# Recognition of a cupin domain by a nanobody

The surface covered here is a stretch of strands and loops where aromatic side chains and exposed backbone lie among many acidic residues. It belongs to a cupin domain protein from Planctomycetia, and the binder is a nanobody. All structures and binding effects described are inferred by computation, not observed in experiments.

Target sequence: MQQNLFGNIPSSLPDELIETLASGDKVRVERIVSQGHHSAEDFWYDQEEAEWVLLLKGNARLVFQDPAEAVELQPGDYVLIAAHRKHRVDWTAPDTQTIWLAVFFRESTDD

Starting nanobody: QVQLVETGGGLVQPGGSLRLSCAASGFTFSKRAMGWARQVPGKGLEWVSYIDPFGSKAYQDSVKGRFTISRDNAKSTVYLQMNSLKPEDTAVYYCATSGGRFVSDGPGTSWGQGTQVTVSS

Backbone model:
Amino acid sequence: MQQNLFGNIPSSLPDELIETLASGDKVRVERIVSQGHHSAEDFWYDQEEAEWVLLLKGNARLVFQDPAEAVELQPGDYVLIAAHRKHRVDWTAPDTQTIWLAVFFRESTDD
Amino acid sequence: QVQLVETGGGLVQPGGSLRLSCAASGFTFSKRAMGWARQVPGKGLEWVSYIDPFGSKAYQDSVKGRFTISRDNAKSTVYLQMNSLKPEDTAVYYCATSGGRFVSDGPGTSWGQGTQVTVSS
Repeated sequence: MQQNLFGNIPSSLPDELIETLASGDKVRVERIVSQGHHSAEDFWYDQEEAEWVLLLKGNARLVFQDPAEAVELQPGDYVLIAAHRKHRVDWTAPDTQTIWLAVFFRESTDD
Repeated sequence: QVQLVETGGGLVQPGGSLRLSCAASGFTFSKRAMGWARQVPGKGLEWVSYIDPFGSKAYQDSVKGRFTISRDNAKSTVYLQMNSLKPEDTAVYYCATSGGRFVSDGPGTSWGQGTQVTVSS
């Protein structure tokens, strides 16, 4: 029953490895593993879901719009990305694996 | 075997609209990210739009507000609605699928054959 976020990672990552760990009606939890992967030039994500993302291992840089902001992430750092906040992954460390835990959720409209 | 077949390209005047479709087969469509890239004459390949299995979307900055990606899991089809077209949108448009995000080119990406979009005044 016990699982480990640092386990079962291939040594070669031609693309980011994305794995859904748990999901519900308004929430999902993903492990994301990067190694040098980054967003395409001038390519900006605009998500319906809010995203709480924690860097567990490695290093990365996120870049945001409106307002413009760059955030350097080290292990233990997390960021809450509001729904529709435009962002991209500017850089991930190329010579180590960067392991992210991401929680995507939809804001409640009941209140 | 993964197959992606694009349709809906053509010639259109500036300011016009086109809707591209990409019919997919040979994989579990509802579990895969889908996207569109384009080959602009005289330039390299660039990503245009992306939609993951959960509806999260991304757009190239130059098309935001004009292009809308969508998917229909029941029809295994991804769409690109292109409005307010400009001459600089002229390109061959390719449908793509990947198990991950389109954050960089990778050997895990599968591509369609492309459809020509020409915007000419």

Residues are numbered sequentially along each chain, without an antibody scheme. Initially, CDR2 and nearby framework lie along target residues Asp42 to Asp46, while CDR3 reaches target Pro14, Glu16, Ile18 and Ala40. Every replacement is in the nanobody, and each mutant is compared with its parent, the best design so far.

## 1. Asp52Phe, Phe54Pro and Tyr59Gln

The predicted affinity conferred by Asp52Phe, Phe54Pro and Tyr59Gln trails that of the parent. In the parent's CDR2, Asp52 forms a salt bridge with target Arg28, Phe54 rests against that arginine, and Tyr59 pairs backbones with target Trp44. The mutant has no reliable pose, perhaps because Arg28 loses both partners.

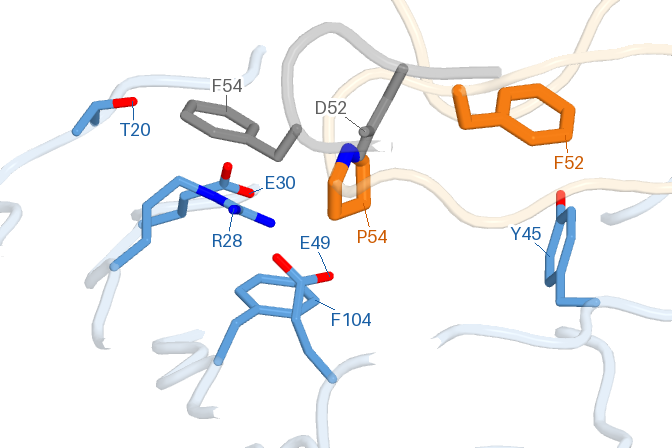
Phe54Pro and Asp52Phe near target Arg28, with old side chains gray, new ones orange and target residues blue. The close-ups each come from a single predicted structure, whose polar contacts are dashed; the discussion ignores those that don't recur across predictions.

## 2. Arg101Trp

Here Arg101Trp, in CDR3, is examined, and predicted binding is diminished by it. The arginine forms a salt bridge with target Glu16 and lies against Ile18. Tryptophan is neutral and rigid, which may explain why no dependable pose emerges.

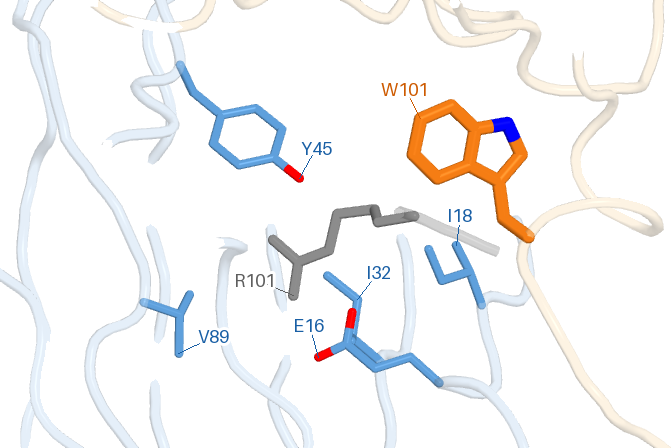
Arg101Trp laid onto the parent's pose, near target Glu16, Ile18 and Tyr45.

## 3. Gly100Arg and Gly106Ser

It seems from the model that the Gly100Arg, Gly106Ser mutant binds less strongly than the parent. Gly100 only grazes target Glu16 and Ile18, and Gly106 has no lasting contact. The mutant's placement is uncertain; these glycines may help CDR3 bend.

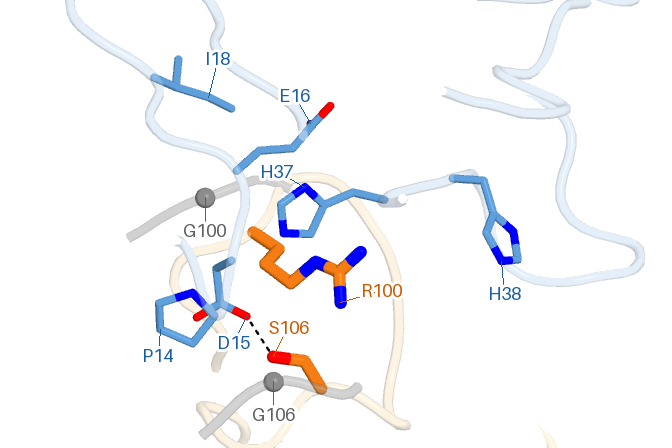
Gly100Arg and Gly106Ser near target Pro14, Glu16 and Ile18.

## 4. Tyr59Trp

With Tyr59Trp in place, predicted binding is stronger than for the parent. This CDR2 position keeps its backbone hydrogen bond with target Trp44, and the larger ring now lies against Asp46. Binder Ser56 also settles against target Gln47. The added contact plausibly helps, and Trp59 is carried forward.

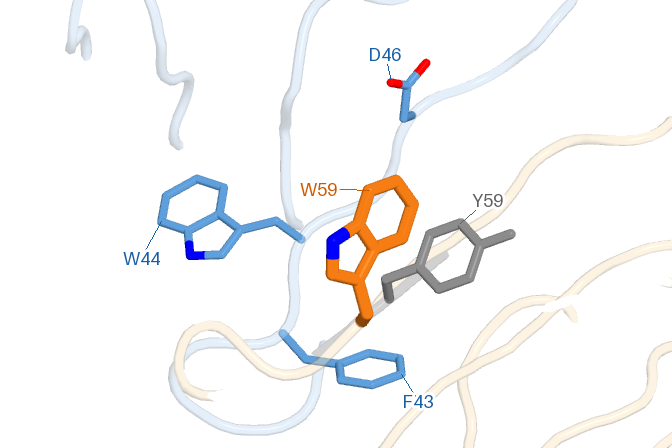
Tyr59Trp beside target Phe43, Trp44 and Asp46.

## 5. Gly55Arg, Arg101Leu and Pro107Val

By the model's reckoning, the Gly55Arg, Arg101Leu, Pro107Val mutant is a much weaker binder than the parent. In this parent, Arg101 forms a salt bridge with target Glu51 and contacts Ile18 and Tyr45. Gly55 brushes target Glu48, and Pro107 rests on Pro14. The mutant cannot be placed reliably, and the lost charge is only one possible cause.

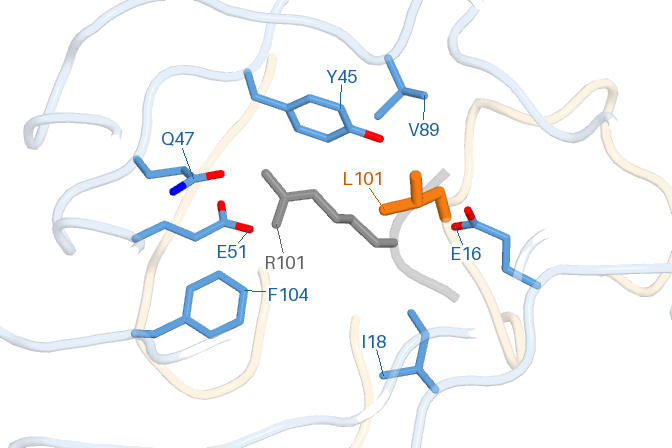
Arg101Leu among target Ile18, Tyr45 and Glu51.

## 6. Arg101Trp and Val103Ala

The computed affinity conferred by Arg101Trp and Val103Ala falls far below the parent's. Tryptophan cannot continue the salt bridge with target Glu51, and alanine shortens a side chain that rests on target Phe43. No trustworthy pose results, as with tryptophan alone.

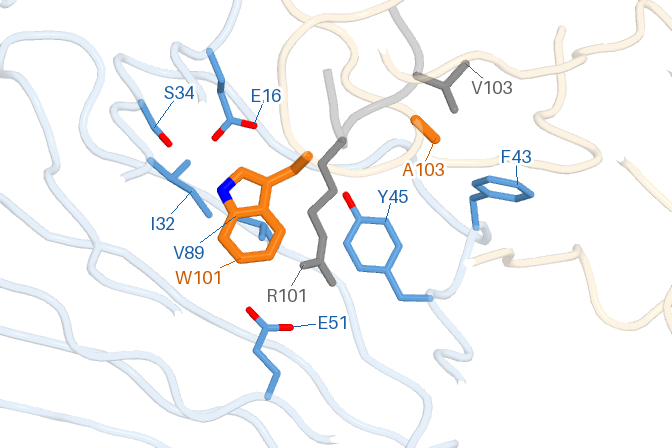
Arg101Trp and Val103Ala near target Phe43, Tyr45 and Glu51.

## 7. Gly100Tyr and Ser104Gly

Here Gly100Tyr and Ser104Gly are examined, and predicted binding is greatly diminished. The original residues only skim target Ile18 and Asp15, respectively, so their contacts explain little. The pose becomes uncertain, possibly because moving a glycine reshapes CDR3.

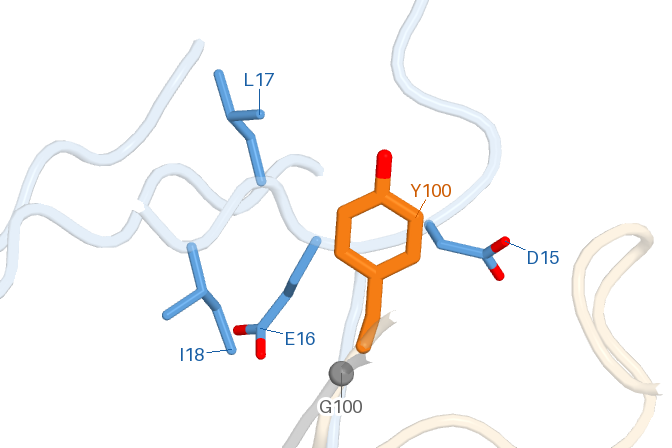
Gly100Tyr beside target Asp15, Glu16 and Ile18.

## 8. Lys57Asp

It seems from the computation that the Lys57Asp mutant binds less strongly than the parent. Its backbone bond with target Asp46 survives, and binder Phe102 gains contact with Tyr45, but Trp59 leaves Asp46. A negative charge beside the target's aspartate is probably unfavorable.

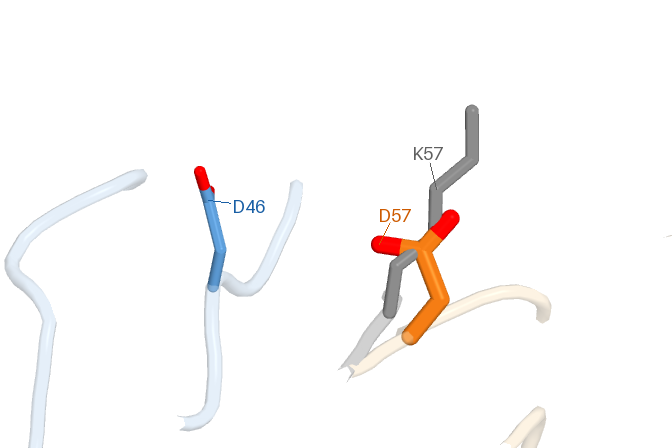
Lys57Asp next to target Asp46.

## 9. Ser56Asn, Ala58Trp and Gly108Ala

With Ser56Asn, Ala58Trp and Gly108Ala in place, modelled binding is weaker than for the parent. Ser56 contacts target Gln47 and hydrogen-bonds to the Glu48 backbone, Ala58 sits against Phe43 and Tyr45, and Gly108 grazes Asp15. The mutant has no well-defined pose. Crowding at position 58 is a plausible but untested cause.

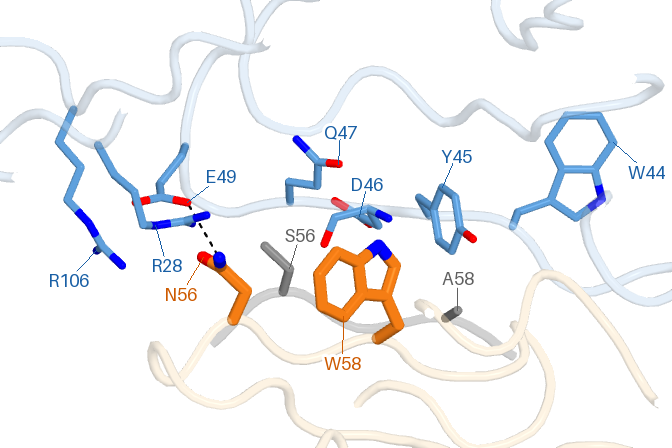
Ser56Asn and Ala58Trp along target Tyr45, Asp46 and Gln47.

## 10. Ser56Glu and Pro107Val

By the model's reckoning, the Ser56Glu, Pro107Val mutant is a weaker binder than the parent. Valine preserves the contact with target Pro14. Glutamate still meets target Gln47 but loses the hydrogen bond to the Glu48 backbone, and binder Trp59 leaves Asp46. This acidic loop may repel another carboxylate.

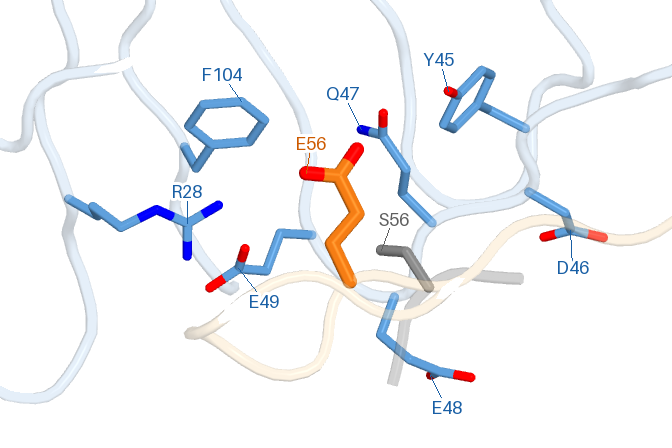
Ser56Glu facing target Gln47, Glu48 and Glu49.

## 11. Gly100Tyr and Ser104Tyr

The expected affinity conferred by Gly100Tyr and Ser104Tyr trails that of the parent. Tyr100 only brushes target Glu16 and Ile18, and Tyr104 trades a glancing contact with Asp15 for one with His38. Neither ring gains much, though the contacts do not explain the decline.

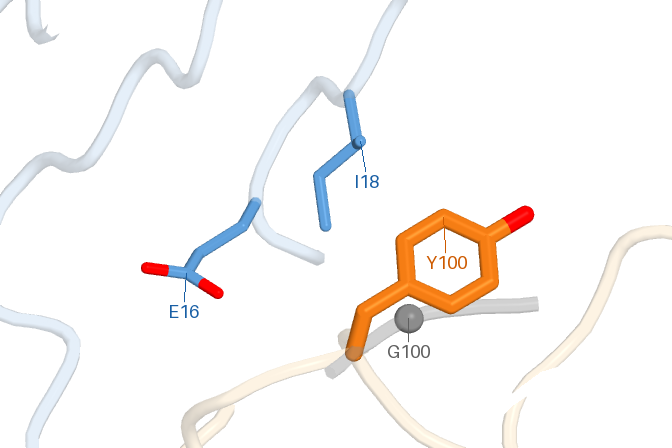
Gly100Tyr beside target Glu16 and Ile18.

## 12. Phe54Tyr and Ser56Asn

Here Phe54Tyr and Ser56Asn are examined, and predicted binding is greatly enhanced. Tyr54 keeps the contact with target Arg28, adds one with Glu49, and makes a backbone hydrogen bond to Arg106. Asn56 retains serine's contacts and also lies against target Glu49, bonding to both its backbone and its side chain. A neutral amide can donate hydrogen bonds to this acidic loop without being repelled.

Elsewhere, binder Gly108 gains a hydrogen bond to target Asp15, while Trp59 leaves Asp46. Both replacements are carried forward, with their separate shares unknown.

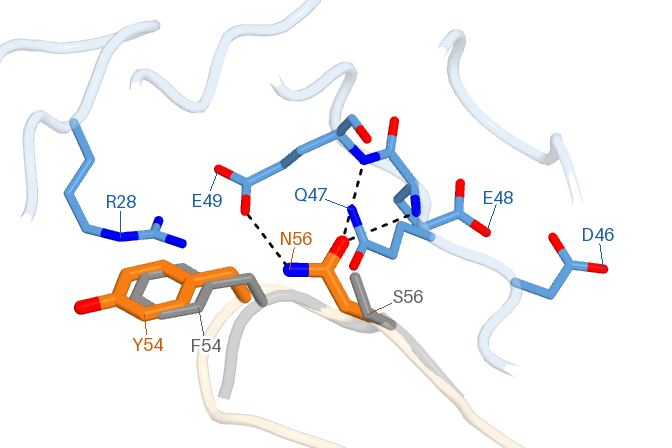
Ser56Asn and Phe54Tyr near target Arg28, Glu48 and Glu49.

## 13. Asn56Phe

It seems from the model that the Asn56Phe mutant binds far less strongly than the parent. A phenyl ring cannot supply the amide's hydrogen bonds to target Glu48 and Glu49, and no credible pose is found. This single replacement suggests that position 56 needs a compact polar group.

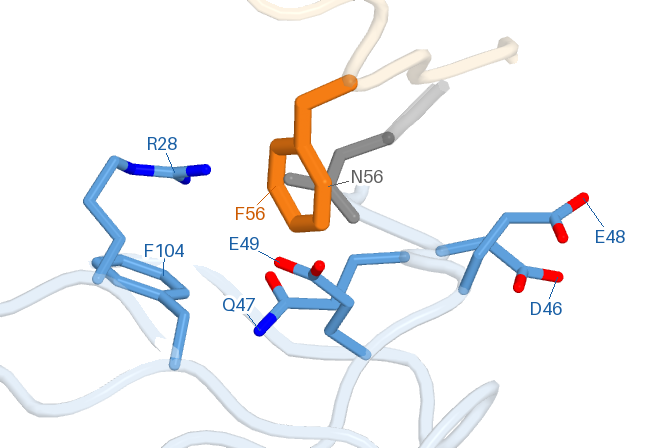
Asn56Phe beside target Gln47, Glu48 and Glu49.

## 14. Tyr50Phe, Lys57Arg and Pro107Leu

With Tyr50Phe, Lys57Arg and Pro107Leu in place, predicted binding is much weaker than for the parent. Phe50 still lies on target Phe43 and Tyr45, Arg57 keeps the backbone bond with Asp46, and Leu107 adds one with Pro14. Binder Trp59 regains target Asp46, and hydrogen bonding to Asp15 passes from Gly108 to Ser98 and Gly99. Binder Tyr54, however, loses target Glu49 and Arg106. These mixed changes do not readily explain so large a drop.

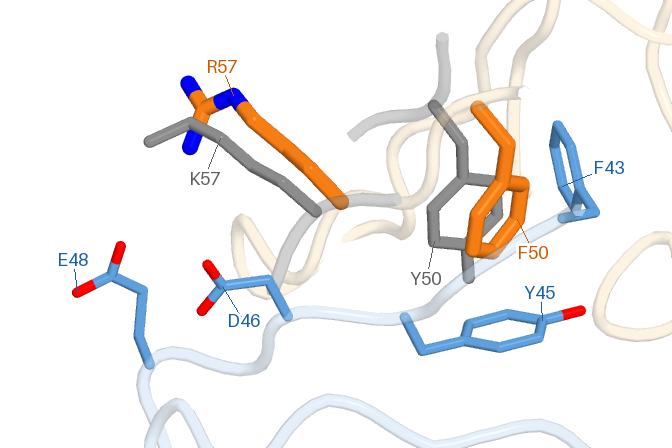
Lys57Arg and Tyr50Phe near target Phe43, Tyr45 and Asp46.

## 15. Arg101Lys, Pro107Arg and Thr109His

By the model's reckoning, the Arg101Lys, Pro107Arg, Thr109His mutant is a stronger binder than the parent. Lys101 stays against target Tyr45 but lacks the salt bridge that arginine makes with Glu16 in this parent. Arg107 exchanges proline's packing on target Pro14 for light contacts there and nearby. His109 hydrogen-bonds to target Asp15, where threonine had no steady partner.

Binder Ser98 also bonds to Asp15 as Gly108 lets go, and Ser104 takes over from Val103 against target His38. The new polar contacts may outweigh the losses, and all three replacements are carried forward together.

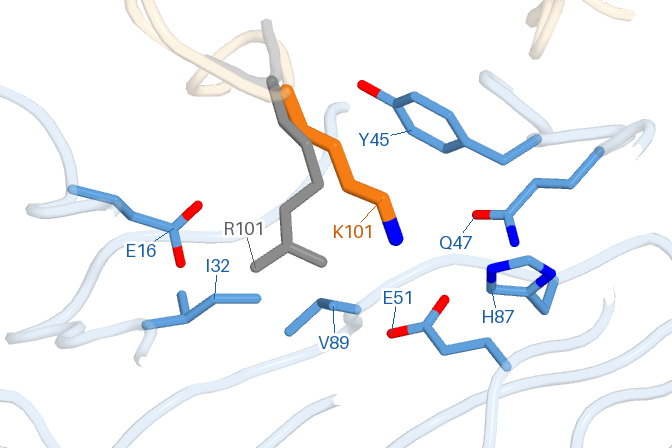
Arg101Lys among target Glu16, Tyr45 and Glu51.

## 16. Gly55Glu, Asn56Gln and Ser104Asp

The predicted affinity conferred by Gly55Glu, Asn56Gln and Ser104Asp falls far short of the parent's. Glu55 finds no lasting partner. The longer Gln56 still bonds to target Glu49 but loses the bonds to the Glu48 and Glu49 backbone. Asp104 keeps its backbone pairing with target His38 but loses serine's additional hydrogen bond.

Binder Tyr54 and Lys101 gain bonds to target Thr20 and Glu16, while contacts elsewhere with Glu49, Asp15 and Phe43 disappear. Lost hydrogen bonds and added negative charge probably both contribute.

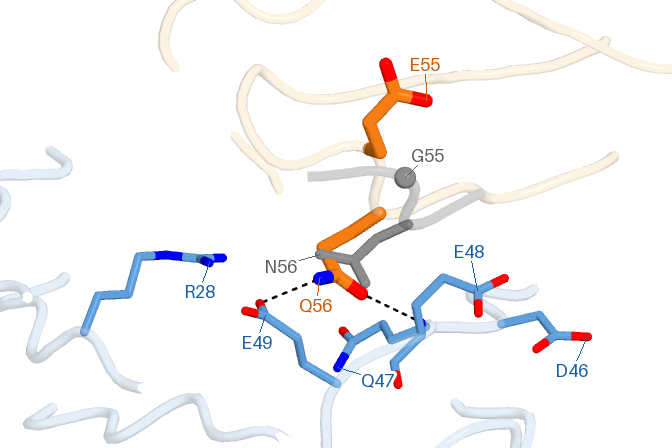
Asn56Gln and Gly55Glu beside target Gln47, Glu48 and Glu49.

## 17. Gly55Ala, Lys57Gln and Trp59Gly

Here Gly55Ala, Lys57Gln and Trp59Gly are examined, and predicted binding is essentially unaffected. Ala55 grazes target Glu48, as glycine does, and also Arg106. Gln57 and Gly59 preserve the backbone bonds with target Asp46 and Trp44. Trp59 no longer rests on Asp46 in this parent, which may make its ring dispensable, although offsetting effects are possible. The parent is retained.

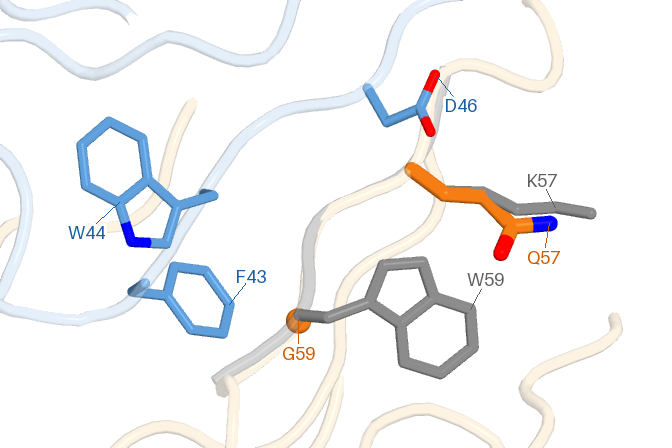
Lys57Gln and Trp59Gly along target Phe43, Trp44 and Asp46.

## 18. Trp59Tyr and Val103Pro

It seems from the computation that the Trp59Tyr, Val103Pro mutant binds far less strongly than the parent. Tyr59 keeps the backbone bond with target Trp44. Pro103 lies on target Phe43, whereas valine lies on His37, and binder Phe102 and Ser104 lose their packing on Phe43 and Ala40. Proline may distort CDR3, though the return to tyrosine could also contribute.

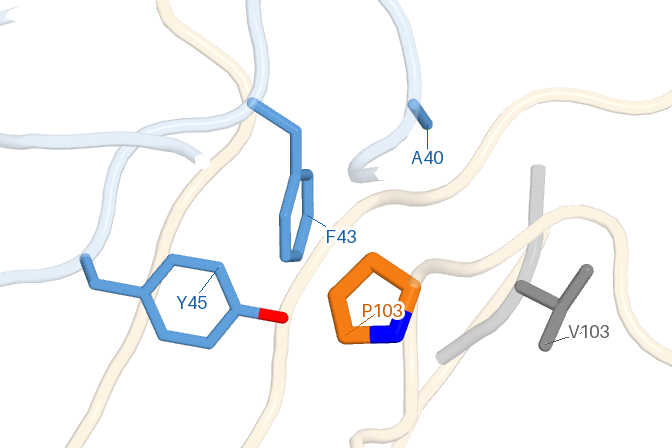
Val103Pro near target Ala40, Phe43 and Tyr45, with the parent laid onto the mutant's pose.

## What the target wants from a binder

The best design is mutant 15, which carries Phe54Tyr, Ser56Asn, Tyr59Trp, Arg101Lys, Pro107Arg and Thr109His. Its interface is modelled with confidence, and it is predicted to bind far more strongly than the starting nanobody.

Final nanobody: QVQLVETGGGLVQPGGSLRLSCAASGFTFSKRAMGWARQVPGKGLEWVSYIDPYGNKAWQDSVKGRFTISRDNAKSTVYLQMNSLKPEDTAVYYCATSGGKFVSDGRGHSWGQGTQVTVSS

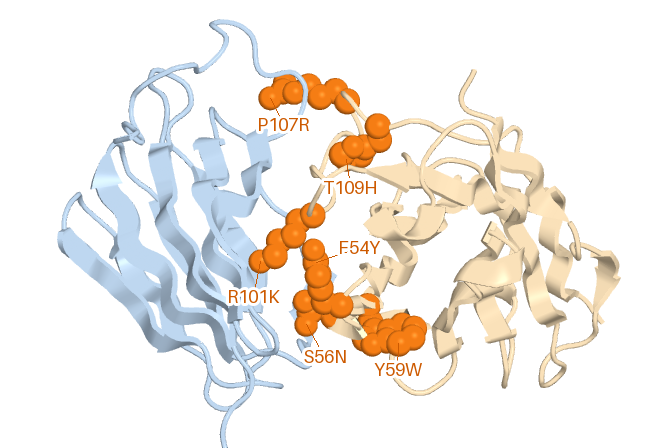
The final complex, with the target pale blue, the binder pale orange and side chains that differ from the start as orange spheres.

The predictions favor a binder whose positions 57, 59 and 61 pair through the backbone with target Asp46, Trp44 and Asp42, with some freedom of side chain at 57 and 59. The target's aromatic pair, Phe43 and Tyr45, is covered by binder Trp47, Tyr50, Phe102 and the small Ala58. At target Glu48 and Glu49, the favored combination is a short neutral amide at binder position 56 with tyrosine at 54.

In CDR3, the predictions favor lysine or arginine at 101 beside target Tyr45, valine at 103 against His37, serine at 104 bonding to His38, and polar groups at 98 and 109 for Asp15.

They disfavor tryptophan at 101, phenylalanine at 56 and acidic side chains facing target Asp46 to Glu49. Bulk at 58 or 100 and proline at 103 also appear unfavorable, although these are seen only alongside other replacements.